Designing a minibinder against a bacterial aldolase

The binder covers a patch of 2-dehydro-3-deoxyphosphogluconate aldolase formed by two helices and nearby loops, including the start of the chain. Alanines and leucines provide nonpolar surface, bordered by two arginines, an aspartate and a glutamate.

The target sequence: MTVLARPAVETLAILRQVGVIPVVRSDSAEVAIRVTEVLIEAGLPIAEITLTVPNAIDVIAKLAQRTGAERILIGAGTVIDADGARRAILAGAEFIVSPGVVPDVIEAAKAAGVPVISGALTPTEILAATRAGADLIKVFPVKSLGGASYIRALRGPFPDLPLIPTGGVDLNNVADFIRAGATAVGVGSELVPREVLASGNYQSIAARAERFVTAVAHARRTV

The starting binder, 64 residues with two helices at the interface: SDEGLTPEERRRKRIKDKILFILLIIYNILRIMINAAGGSELGKKLMEARERVRQILFEVLDMP

Predicted complex (target, then binder):
Amino acid sequence: MTVLARPAVETLAILRQVGVIPVVRSDSAEVAIRVTEVLIEAGLPIAEITLTVPNAIDVIAKLAQRTGAERILIGAGTVIDADGARRAILAGAEFIVSPGVVPDVIEAAKAAGVPVISGALTPTEILAATRAGADLIKVFPVKSLGGASYIRALRGPFPDLPLIPTGGVDLNNVADFIRAGATAVGVGSELVPREVLASGNYQSIAARAERFVTAVAHARRTV
Amino acid sequence: SDEGLTPEERRRKRIKDKILFILLIIYNILRIMINAAGGSELGKKLMEARERVRQILFEVLDMP
């Protein structure tokens, strides 16, 4: 029995409420699944599976079949063309993430009623993504342009846009991003490091996940 | 990506992309209708229809 994708408004609400989007990059389908299971157990029920993961579509399909307390919000990342978006959606992805503004990806996600997080770094790219129909903006790679101060600068002309800073987000700076007005943060290697995946030290991922969730919740209470 | 395609292959891909776009819209409309119908007999028939559309999409996309 195929689990129906949540309505877009519900998916967006979960993304906003949790505030942390783990980016799972792995050289192994089995590792990607195991990491996602560890994130669920740690109380972080969101995972962006990058299409660079071997057999990523199968990974998404397996994870999307989980129900009840084990249900997780699965998205596809590094989606660079419409076929990738379509395949991920049909496998059960509930949100789509592109590394830049890719109108065909945005169009496919919108046709399927699935939220799209479009990568965009500059004001021109943000406007392009918004005009194409993106639901959220992944500001990537944000640390290279000043981190939280860059987010604050973008909030001047774009005070209502849901920005998701990604690229260099860590436990030391996540609160700064939230206080700067980020809707959520994308976290890759600082939560799911390749070295930890290679060693099999998944419990360190669980501990990091708990700390990120706590840091976001705390920063929101002190805003 | 259209790179490496002949003009004829590119045209076929554009037609395929339009068909996929329409089928994805239908797939999403069926989801909305199933949610509105709840567990009714109509809802069950809509779920069956949606699975058939999904199977067509799988075939068009060469998914296993």

All structures and outcomes here are computed, and none has been checked by experiment. Each candidate is compared with the parent sequence, the best design up to that point.

What does L20F do in the binder's first helix, where Leu20 rests against the target's Arg86? The candidate underperforms in silico. Phe20 reaches the target's Leu90 as well as Arg86, but the binder's Phe21 loses its contacts and Leu24 moves off Arg86. The larger ring may displace its neighbors.

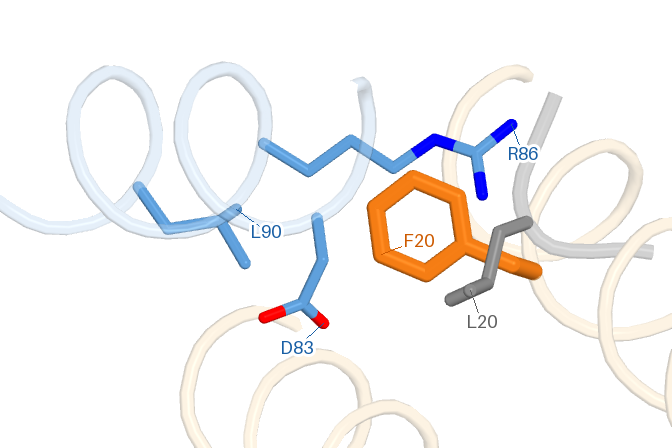
L20F near the target's Asp83, Arg86 and Leu90, with the old side chain gray, the new one orange and target residues blue. Throughout, dashed lines are the polar contacts of just the one model drawn; the text goes by what most predictions agree on, which may be fewer bonds.

How about N28A/L61E? Asn28 touches the target's Ala112, while Leu61, in the second helix, lies against its Arg86 and Arg87 and makes a backbone hydrogen bond to Arg87. The pair underperforms badly in silico, with no reliable binding arrangement predicted. Glutamate may be a poor replacement for leucine's nonpolar packing, even beside arginines, though neither substitution is tested alone.

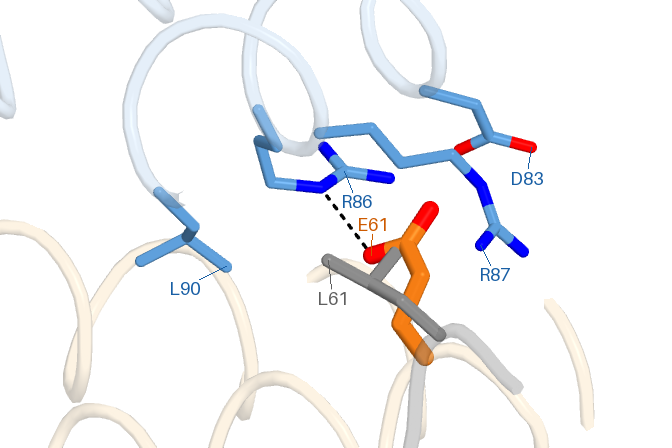
L61E beside the target's Asp83, Arg86, Arg87 and Leu90.

What follows from R31I/M63R, given that Arg31 meets the target's Ala5 and the loop residue Met63 meets its Arg87 and Leu90? In silico, the candidate roughly matches the parent sequence, which stays. Ile31 only grazes Ala5 and Arg63 finds no lasting partner. New contacts elsewhere, including the binder's Leu61 with the target's Asp83, may compensate.

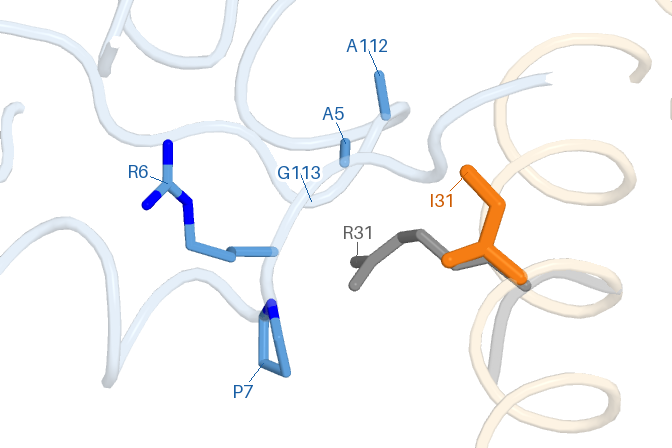
R31I near the target's Ala5, Arg6, Pro7 and Gly113.

What happens with F21A/I25W? Both original residues touch the target's Ala111, and Phe21 also covers its Glu107. This candidate underperforms by a wide margin in silico. Ala21 hardly reaches Ala111, Trp25 lands on the target's Ala112, and the binder shifts, losing its Asn28 and Arg50 contacts. Redistributing bulk probably changes how the helix sits.

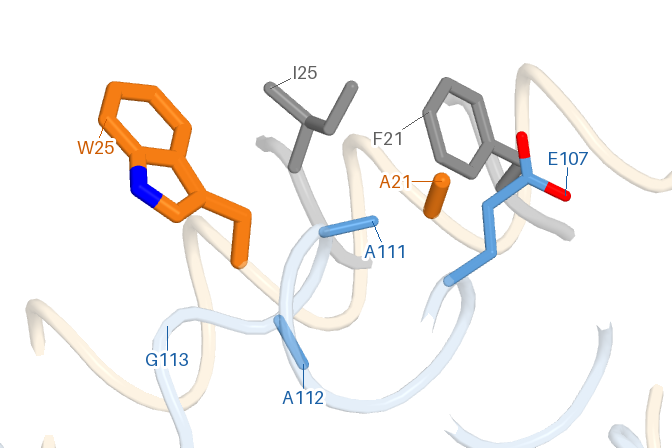
F21A/I25W against the target's Glu107, Ala111 and Ala112.

Where does F58H/L61Y lead, when Phe58 sits on the target's Leu90 and Leu61 on its Arg86 and Arg87? It underperforms severely in silico, and the binder's placement becomes uncertain. Histidine's polarity or tyrosine's bulk could disturb this nonpolar packing.

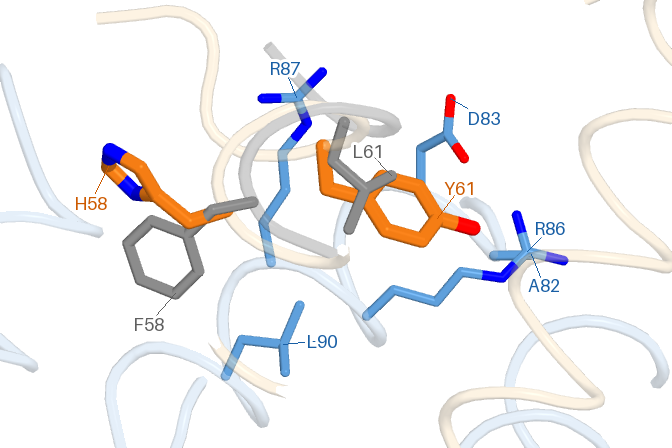
F58H/L61Y overlaid on the parent's pose, near the target's Asp83, Arg86, Arg87 and Leu90.

And L20P, replacing the leucine that lies on the target's Arg86? It greatly underperforms in silico, leaving no dependable pose. Proline lacks the backbone hydrogen a helix needs and probably distorts the first helix.

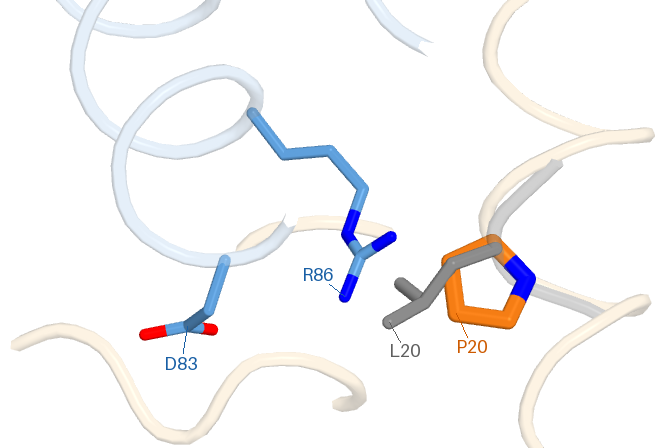
L20P beside the target's Asp83 and Arg86.

What of E51M, at a second-helix glutamate that just brushes the target's Thr2? The candidate outperforms the parent sequence in silico and takes its place. Met51 has no persistent target contact, but the binder's Arg31 gains the target's Leu4, and its Arg54 hydrogen-bonds to the backbone of the target's Leu90. That bond also appears with L20F and R31I/M63R, so the contacts do not readily explain the gain.

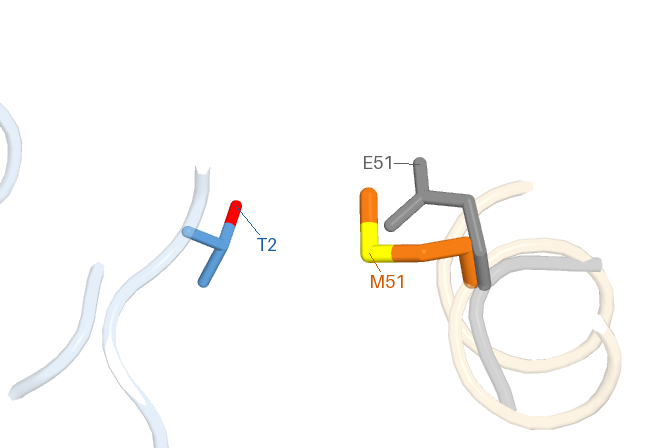
E51M near the target's Thr2.

How does F21H/N35H fare? Phe21 covers the target's Glu107 and Ala111, whereas Asn35 scarcely reaches its Leu4 and Pro7. The pair outperforms in silico, and both substitutions are kept. His21 retains Glu107, while His35 settles against Leu4 and Pro7 and hydrogen-bonds to the backbone of the target's Ala5. The binder's Arg31 adds bonds to the target backbone at Ala5, Arg6 and Gly113. A polar ring plausibly suits a loop offering both nonpolar side chains and exposed backbone, although the credit cannot be divided between the histidines.

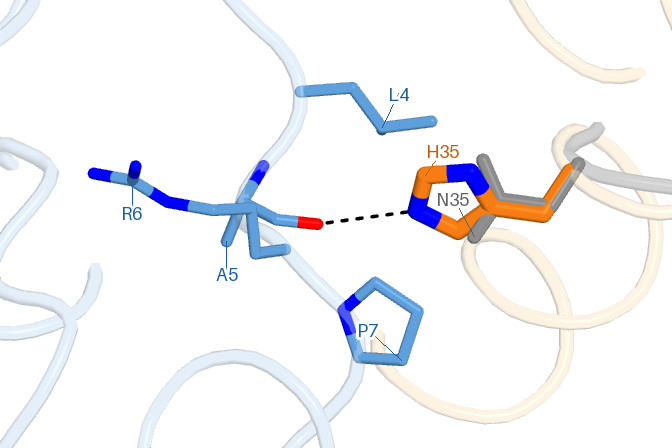
N35H alongside the target's Leu4, Ala5, Arg6 and Pro7.

What comes of H21A/N28S, which alters the residues touching the target's Glu107 and Ala112, respectively? In silico it underperforms heavily, with no convincing placement. Both candidates carrying Ala21 fare poorly, suggesting that a ring is useful there, but each includes a second substitution.

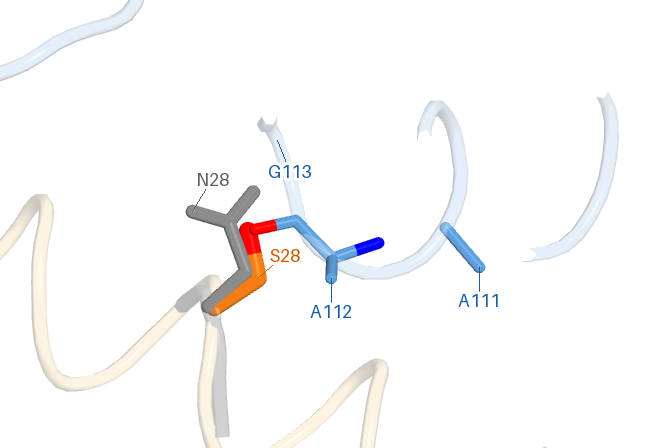
N28S near the target's Ala111, Ala112 and Gly113.

What does Y27W change, where the first helix's Tyr27 leans on the target's Leu90? The candidate is about level in silico and is not adopted. Trp27 touches the target's Ile89 too, while the binder's His21 loses the target's Glu107, perhaps cancelling any benefit.

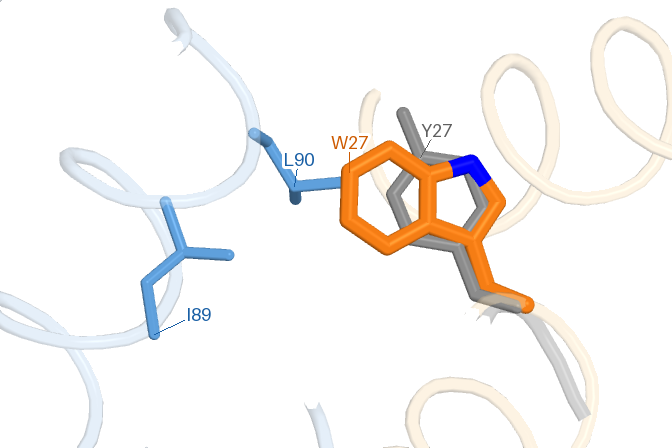
Y27W against the target's Ile89 and Leu90.

What about L20D/L24E/M63Q? Both leucines contact the target's Arg86, Leu24 also meets its Ala111, and Met63 touches its Arg87 and Leu90. The trio underperforms sharply in silico and yields no trustworthy pose. Acids might seem natural partners for arginine, but the leucines probably cover its hydrocarbon stem, and burying charge against alanine is costly.

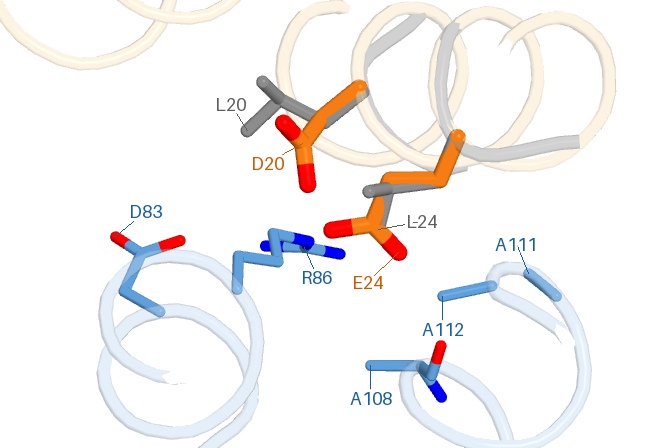
L20D/L24E overlaid on the parent's pose, near the target's Asp83, Arg86, Ala108 and Ala111.

What is the effect of D17N/N28A/F58L? Asp17, in the first helix, forms a salt bridge with the target's Arg86 but sits near its like-charged Asp83. Asn28 touches the target's Ala112, and Phe58 its Leu90. This candidate outperforms in silico and becomes the parent sequence.

Asn17 hydrogen-bonds to Arg86, presumably without the repulsion, while Ala28 and Leu58 keep their predecessors' partners. The binder's Leu24 gains the target's Ala108 and its Asp62 forms a salt bridge with the target's Arg87, though its Arg31 loses two hydrogen bonds. No single substitution can be credited, but Ala28 is tolerated here, which casts suspicion on L61E in the earlier pair.

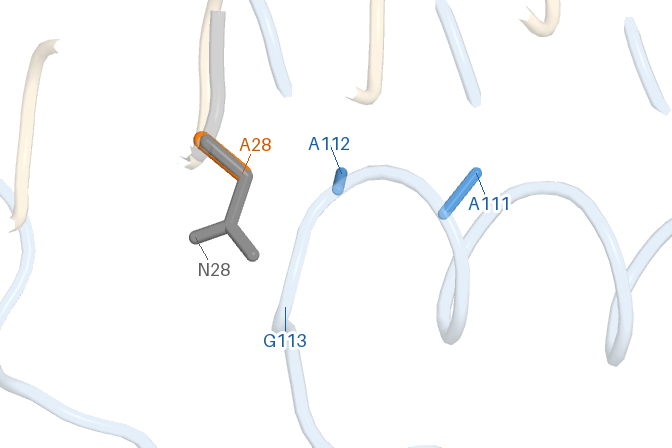
N28A facing the target's Ala111, Ala112 and Gly113.

How does the interface respond to L24R/A28L/R50Q? Leu24 spans the target's Arg86, Ala108 and Ala111, Ala28 meets its Ala112, and Arg50 lies along its Leu4. The result underperforms markedly in silico, with no well-defined pose. Arg24 could be repelled by Arg86, Leu28 could crowd the alanines, or Gln50 could fall short of Leu4.

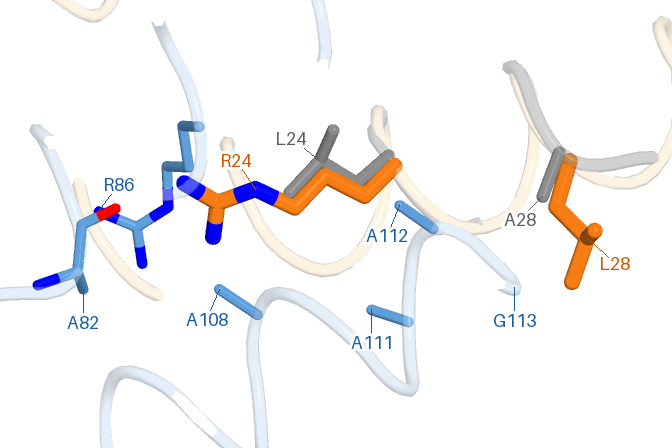
L24R/A28L overlaid on the parent's pose, near the target's Arg86, Ala108, Ala111 and Ala112.

What does Y27P bring, in place of the tyrosine on the target's Leu90? It underperforms drastically in silico, and no pose can be trusted. Proline removes the aromatic surface and likely kinks the helix.

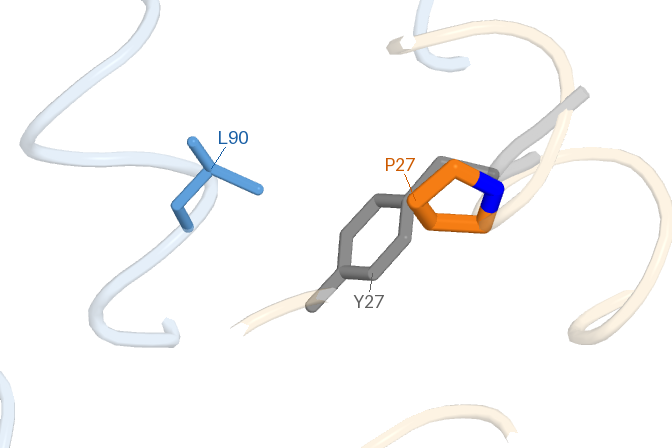
Y27P beside the target's Leu90.

And L20Q, again at the leucine against the target's Arg86? The candidate underperforms in silico, although Gln20 keeps that contact and adds a hydrogen bond to Arg86. The bond may not repay the cost of shielding a polar group from water. Across the substitutions here, leucine's size and nonpolar character seem the best fit.

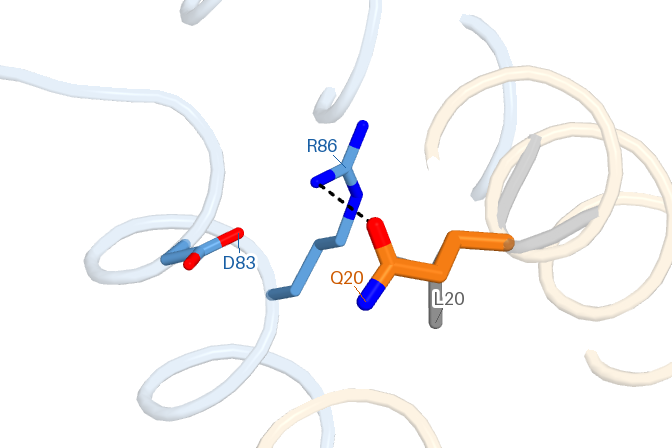
L20Q near the target's Asp83 and Arg86.

What results from R50D/L57F/D62S? The original residues touch the target's Leu4, rest on its Leu90 and form a salt bridge with its Arg87, respectively. The combination underperforms by far in silico and has no reliable placement. Lost packing, crowding at Leu90 and the missing charge pair are all possible causes.

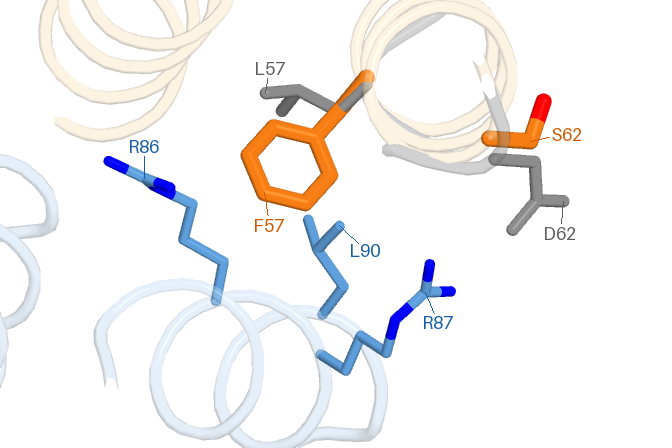
L57F/D62S overlaid on the parent's pose, near the target's Arg86, Arg87 and Leu90.

The best design carries D17N/F21H/N28A/N35H/E51M/F58L. It far outperforms the starting binder in silico, and its interface is predicted with confidence.

Its sequence: SDEGLTPEERRRKRIKNKILHILLIIYAILRIMIHAAGGSELGKKLMEARMRVRQILLEVLDMP

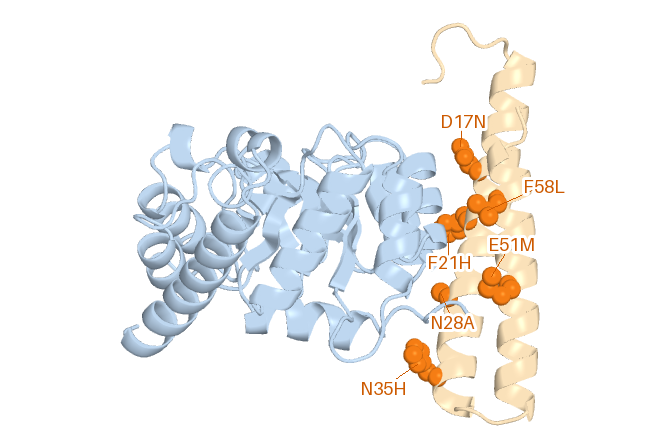
The whole complex, with the target pale blue, the binder pale orange and side chains that differ from the start as orange spheres.

The predictions favor a nonpolar center with polar contacts around it. Binder leucines at 20, 24 and 61 cover the target's Arg86, while Tyr27, Leu57 and Leu58 gather around its Leu90. The binder's Leu24, Ile25 and small Ala28 fit against the target's alanines, with a ring at 21 reaching the target's Glu107.

At the edges, the favored binder offers neutral Asn17 to Arg86, Asp62 to Arg87, and His35 to the target's opening loop, where binder residues Ile34, Met47 and Arg50 also meet Leu4. It keeps Met51, for reasons the contacts leave unclear. The predictions argue against proline within the first helix and against a bulkier or more polar residue at 20. Less certainly, since these substitutions come in combinations, they discourage charge at 24 or 61 and alanine at 21.